Designing a minibinder against a bacterial DUF4258 domain-containing protein

Target sequence: MNIIIIEHARERMRERGVAEEEVLSVLEAGEPQEAEGRRSKEATFEFLGEWQGRRYPQKKVRVIYIEEAGSTVVITVYAFYGRWETK

Starting binder sequence: SAKEIFEALKEALANGDEERIREILKNLSKEQLFEIADEVIEFFAEEGAEEVLAAAKNGFAQLQADDDFTHSDFLHTLKDLYEQYEAYLNQ

Predicted complex (target, then binder):
Amino acid sequence: MNIIIIEHARERMRERGVAEEEVLSVLEAGEPQEAEGRRSKEATFEFLGEWQGRRYPQKKVRVIYIEEAGSTVVITVYAFYGRWETK
Amino acid sequence: SAKEIFEALKEALANGDEERIREILKNLSKEQLFEIADEVIEFFAEEGAEEVLAAAKNGFAQLQADDDFTHSDFLHTLKDLYEQYEAYLNQ
Repeated sequence: MNIIIIEHARERMRERGVAEEEVLSVLEAGEPQEAEGRRSKEATFEFLGEWQGRRYPQKKVRVIYIEEAGSTVVITVYAFYGRWETK
Repeated sequence: SAKEIFEALKEALANGDEERIREILKNLSKEQLFEIADEVIEFFAEEGAEEVLAAAKNGFAQLQADDDFTHSDFLHTLKDLYEQYEAYLNQ
């Protein structure tokens, strides 16, 4: 699998605290959802840090991508910090 | 109205009815979507769900900063926030 992360997506990764290894991990797992000519996958990660001065137990990364000529092209990412599990 | 739409979305989210959520959202403008986001924020504030409220503000700010977000991006934001809200209720 050939993965291309366009500059727009890299900018969003920096802004939203998303590491490249997280993007790759998301793309390896899960069922893709498809809408508006794009696909998405997401995964929840344990998070042992702070985001904008607040500690969160989890981070959910959602990767928006397309398939083109045998490559996976990452268009953008979203990051959600929060708690998706009860104590 | 945005409030009425939000009430319908809450029901669809509780039922896990993604098709219904997409149907509700599909004809809304981005301005209308952010009117709904304001209703969501107000709801979490009234519920005292401070952790989810912070998540909502951050999530909608990400969408607002992107000029190319889609209705599906908004849908997934709602689902993530609802899941966090369910976790809050189960504490």

All structures and binding effects here are computed predictions, not experimental measurements.

1. What does Q91D do at the binder's C-terminus? The mutation is predicted to be harmless but brings no gain, so the starting design remains the incumbent. Neither Gln91 nor Asp91 keeps a steady hold on the target, which may explain why the added charge matters little. Elsewhere, binder Asp73 loses its salt bridge to target Arg38 and its hydrogen bond to target Tyr78, at no evident cost.

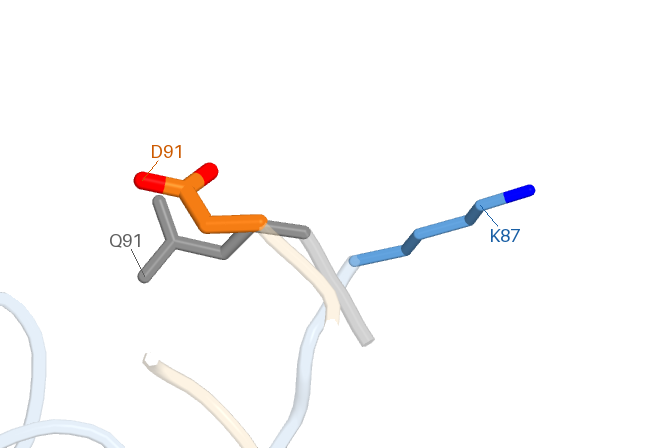
Q91D near target Lys87, with the old side chain in gray, the new one in orange and the target in blue. Only one of the repeated predictions is pictured each time, with dashes for its possible hydrogen bonds; the text counts only contacts that most of the models share.

2. How does D73L, in binder helix 5, fare? It is predicted to be harmful and is dropped. Binder Asp73 forms salt bridges with target Arg38 and Arg62, and it both hydrogen-bonds to and rests against target Tyr78. The variant cannot be placed reliably on the target, plausibly because leucine offers this basic patch neither charge nor side-chain hydrogen bonds.

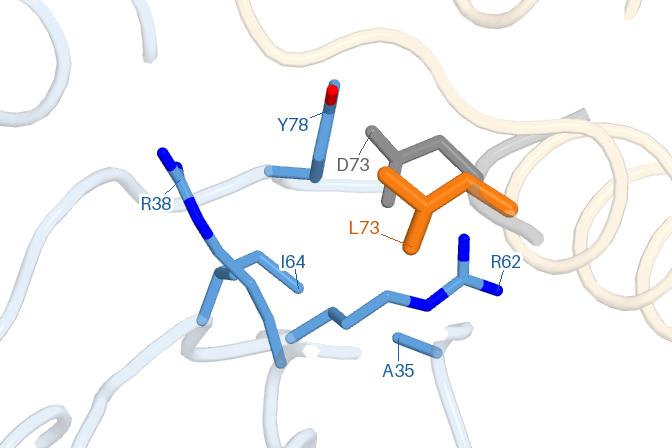
D73L with target Ala35, Arg38, Arg62, Ile64 and Tyr78.

3. What about D66Q, in the loop between binder helices 4 and 5? This mutation is predicted to be harmful, and the incumbent stays. Binder Asp66 pairs with target Arg12 and Arg16 and hydrogen-bonds to target Tyr78. Glutamine is polar but longer and neutral, and the variant's position on the target is uncertain, suggesting that a short, negative side chain matters here.

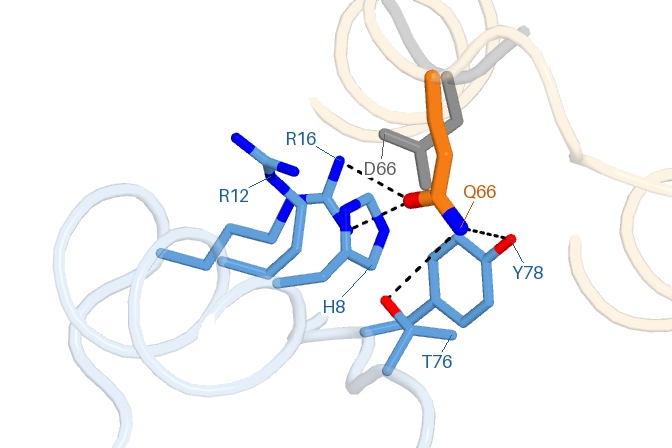
D66Q with target His8, Arg12, Arg16, Thr76 and Tyr78.

4. What follows from L63K in binder helix 4? Predicted to be very harmful, it is set aside. Binder Leu63 lies against the ring of target Tyr78, whereas lysine yields no dependable arrangement of the complex. A positive charge probably suits this hydrophobic contact poorly, especially on an arginine-rich surface.

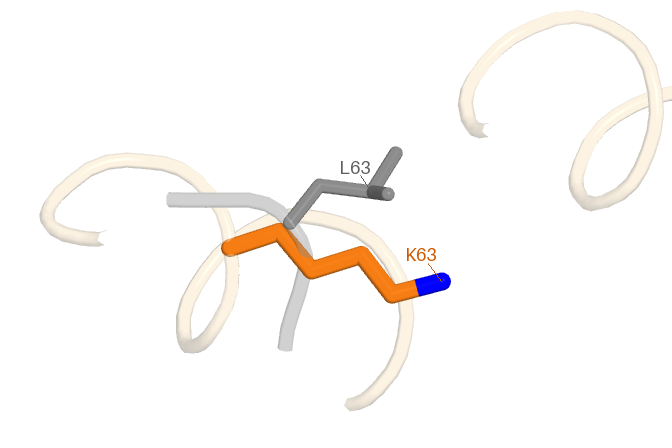
L63K, with the old binder overlaid on the new pose and no target residue near enough to draw.

5. How does G59Q, also in helix 4, affect the binder? It is predicted to be helpful, and the variant becomes the incumbent. Binder Gly59 only grazes target Phe80, while Gln59 supplies a side chain that packs against the ring. Filling this space seems to outweigh the losses elsewhere: binder Thr77 leaves that same ring, and binder Asp73 lets go of target Tyr78.

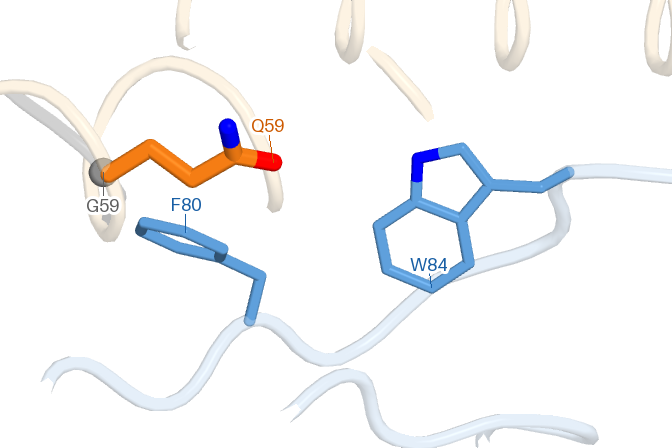
G59Q with target Phe80 and Trp84.

6. What happens with Q91N at the binder's tail? The mutation is predicted to be harmless, with no advantage, so the incumbent stands. Binder Gln91 just brushes target Arg83, and Asn91 brushes target Arg83 and Lys87. Such glancing contacts appear to contribute little.

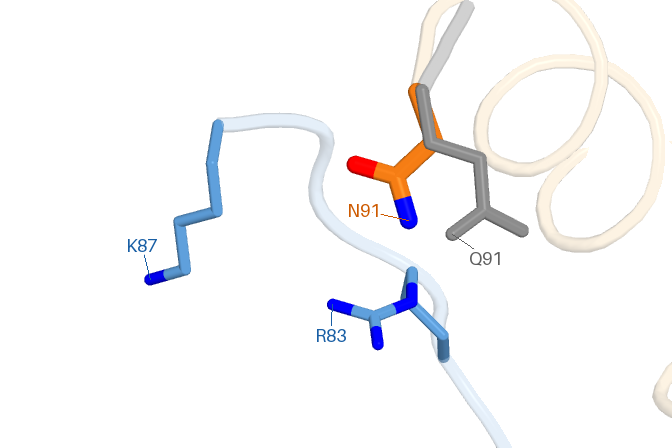
Q91N with target Arg83 and Lys87.

7. What is the effect of S72L, early in binder helix 5? It is predicted to be harmful and is not kept. Binder Ser72 lightly touches target Ala35 and Glu36. Leucine settles against that alanine, but binder Thr70 loses its hydrogen bond to target Glu36, so the extra bulk may disturb the fit along this target loop.

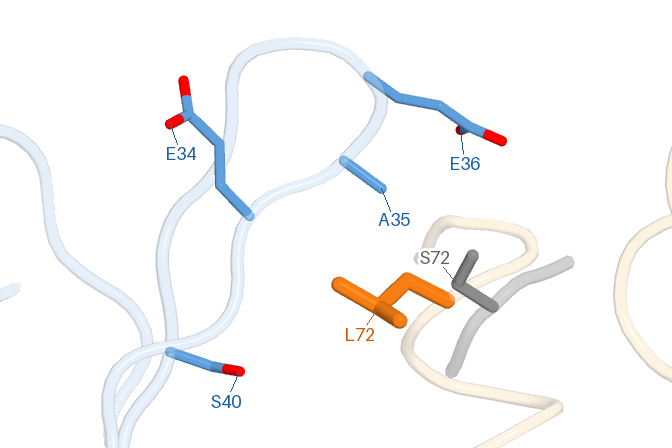
S72L with target Glu34, Ala35, Glu36 and Ser40.

8. How does L63K fare in a binder carrying Gln59? The mutation is again predicted to be very harmful, and the incumbent stays. Binder Leu63 still rests on target Tyr78, and replacing it again leaves the docking uncertain. This supports a preference for a nonpolar side chain here.

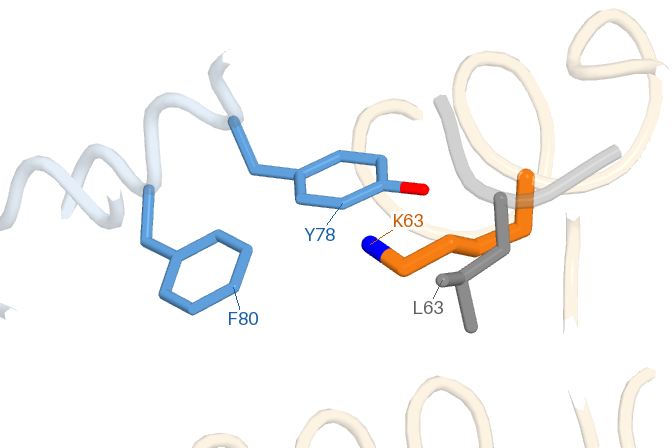
L63K with target Tyr78 and Phe80.

9. What does S72K do in binder helix 5? Lysine is predicted to be harmful, so serine stays. Where binder Ser72 only skims the target loop, Lys72 lies against target Glu34 and hydrogen-bonds to its backbone, while binder His76 gains packing on target Gln33. However, binder Thr70 loses hold of target Glu36, and binder Asp73 loses its salt bridge to target Arg62. As with leucine, a larger side chain seems to gain contact at its neighbors' expense.

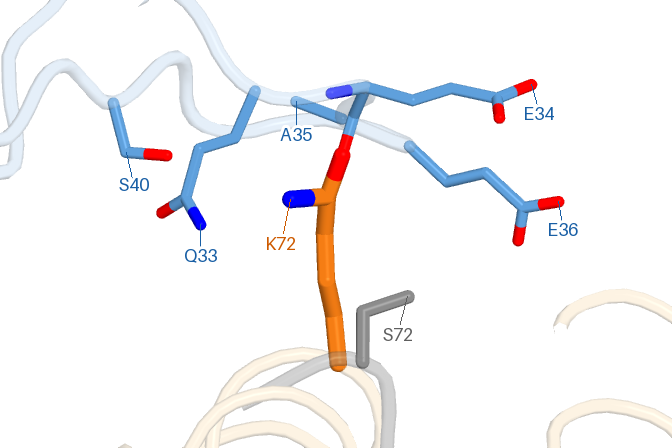
S72K with target Gln33, Glu34, Ala35, Glu36 and Ser40.

10. What comes of Q62N in binder helix 4? It is predicted to be very harmful and is discarded. Binder Gln62 packs against target Arg16 and Tyr78, hydrogen-bonds to that arginine through its own backbone, and hydrogen-bonds to the backbone of target Ala79. Asparagine keeps the amide but is one methylene shorter, perhaps too short to reach the target strand. The modelled complex is too uncertain to confirm this.

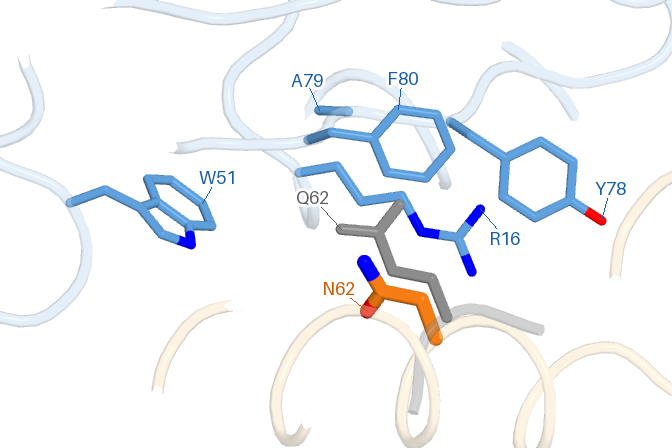
Q62N with target Arg16, Trp51, Tyr78, Ala79 and Phe80.

11. How does the binder respond to D80H in helix 5? Predicted to be helpful, this mutation joins G59Q in the incumbent. Binder Asp80 forms a salt bridge with target Lys60 but sits near the like charge of target Glu42. His80 gives up the salt bridge, hydrogen-bonds to that glutamate and packs against target Lys60, Phe80 and Trp84, keeping the backbone hydrogen bond to the tryptophan. Relief of repulsion and added aromatic packing probably both contribute.

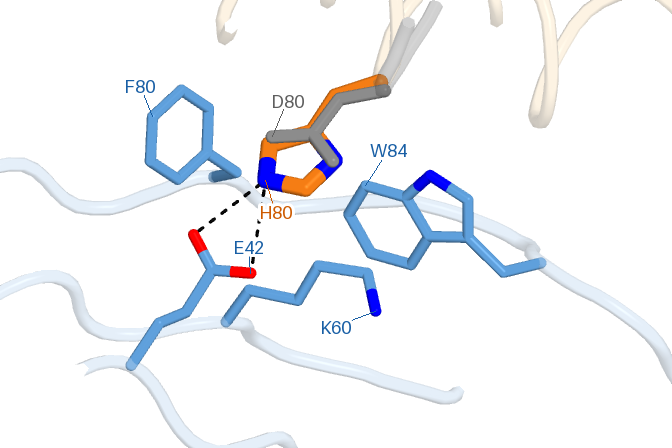
D80H with target Glu42, Lys60, Phe80 and Trp84.

12. What about H76S, one turn earlier in that helix? It is predicted to be harmful, leaving the incumbent unchanged. Binder His76 hydrogen-bonds to target Gln33 and Glu42 and leans on target Arg62. Serine makes only a hydrogen bond to that arginine, apparently a poor exchange for the ring's reach and surface. Binder Asp66 also stops packing against target Tyr78.

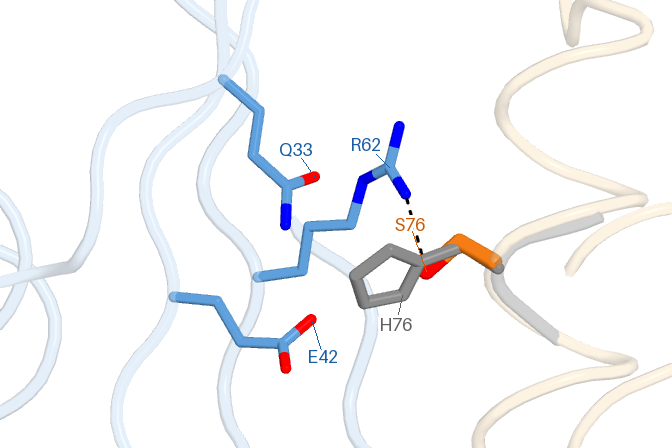
H76S with target Gln33, Glu42 and Arg62.

13. What does Q62Y do in binder helix 4? This mutation is predicted to be very harmful and is dropped. Binder Tyr62 still rests on target Arg16, but it lacks glutamine's hydrogen bonds to target Arg16 and Ala79 and its packing on target Tyr78. The bulky ring seems unable to stand in for the amide, and a new backbone hydrogen bond from binder Asp68 to target Arg38 does not compensate.

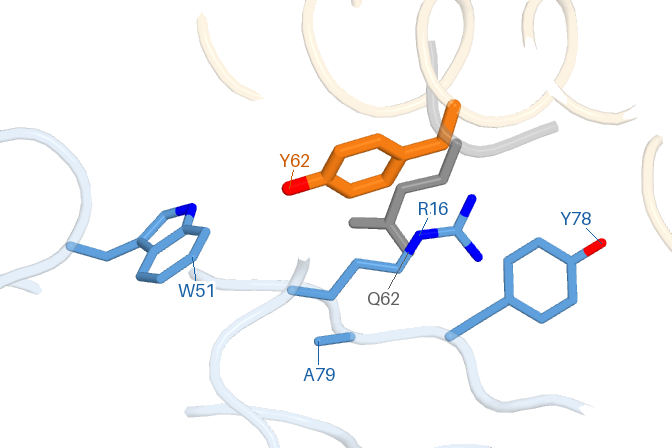
Q62Y with target Arg16, Trp51, Tyr78 and Ala79.

14. How does H76Y fare in binder helix 5? It is predicted to be helpful and enters the incumbent alongside G59Q and D80H. Binder Tyr76 gives up histidine's hydrogen bonds, but it packs against target Gln33 and Arg62 and hydrogen-bonds to the backbone of target Glu34. Binder Arg22 also gains a hydrogen bond to that backbone, while binder Thr70 loses packing on target Arg38. A larger ring with a polar tip appears to suit this site.

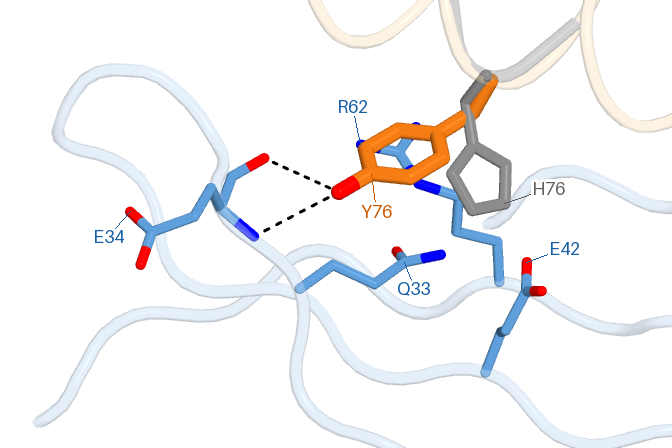
H76Y with target Gln33, Glu34, Glu42 and Arg62.

15. What is the effect of Q62Y once the binder has Tyr76? It is still predicted to be very harmful, so glutamine stays. Binder Tyr62 now keeps both the backbone hydrogen bond and the packing with target Arg16, yet again misses target Tyr78 and Ala79. Contacts elsewhere come and go, but the shared loss points to this target strand as the likely cause.

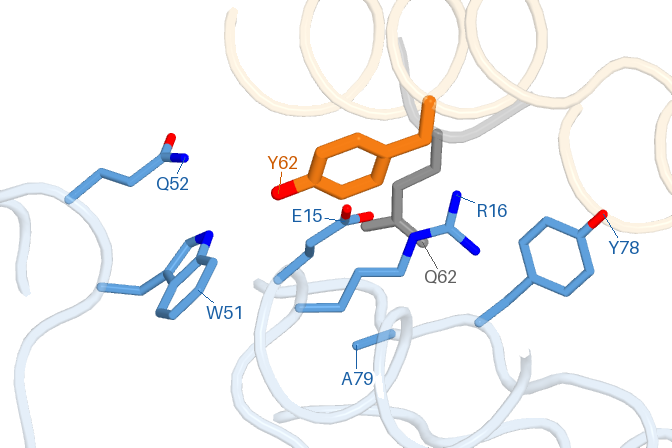
Q62Y with target Glu15, Arg16, Trp51, Gln52, Tyr78 and Ala79.

16. What happens with E83R, a charge reversal in binder helix 5? The mutation is predicted to be very harmful and is not kept. Binder Glu83 only grazes target Trp84, and its replacement finds no lasting partner, so direct contacts do not explain so large an effect. Repulsion is possible, since the glutamate pairs with target Lys60 in the starting design. Among other shifts, binder Arg22 and Tyr76 lose their hydrogen bonds to the backbone of target Glu34.

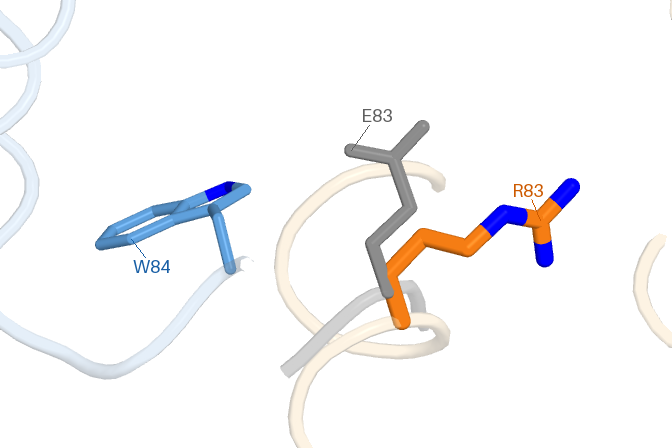
E83R with target Trp84.

17. How does Q62N fare in a binder carrying His80 and Tyr76? It is predicted to be very harmful here too, and the incumbent stands. Binder Asn62 retains glutamine's contacts with target Arg16 but not those with target Tyr78 and Ala79, and binder Asp68 loses its salt bridge to target Arg38. The shorter amide and the bulkier tyrosine thus miss the same strand, suggesting that glutamine has the length and shape to engage it.

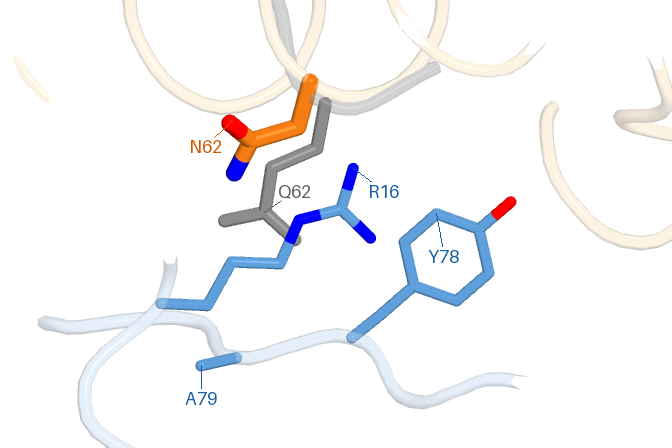
Q62N with target Arg16, Tyr78 and Ala79.

The best design overall carries G59Q, D80H and H76Y. It is predicted to be far better than the starting design, and its interface is modelled with confidence.

Final binder sequence: SAKEIFEALKEALANGDEERIREILKNLSKEQLFEIADEVIEFFAEEGAEEVLAAAKNQFAQLQADDDFTHSDFLYTLKHLYEQYEAYLNQ

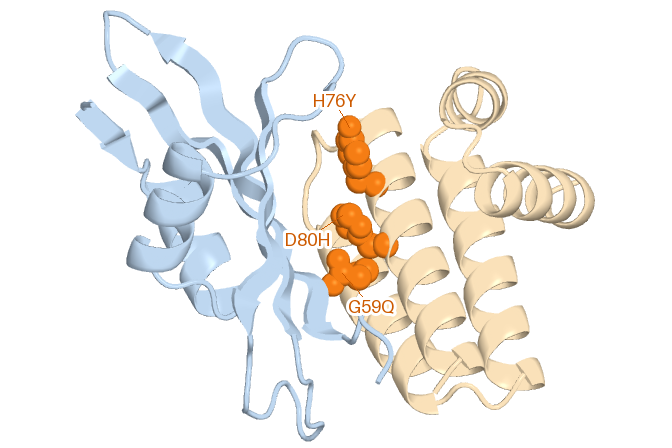
The final complex, with the target in pale blue, the binder in pale orange and the side chains changed by G59Q, D80H and H76Y as orange spheres.

The predictions favor a binder that meets this target with helices 4 and 5 and the loop between them. In helix 4, they favor Gln59 against target Phe80, Gln62 reaching the backbone of target Ala79, and nonpolar Leu63 on target Tyr78. Short acidic side chains suit the target's arginines, with binder Asp66 facing target Arg12 and Arg16, and binder Asp73 facing target Arg62. In helix 5, they favor rings that both pack and hydrogen-bond: binder Tyr76 by target Gln33, Glu34 and Arg62, and binder His80 among target Glu42, Lys60, Phe80 and Trp84.

On the binder, the predictions argue against neutralizing position 66 or 73, shortening or enlarging Gln62, putting a positive charge at 63 or 83, shrinking 76, or adding bulk at 72. Position 91 appears indifferent to the mutations tried.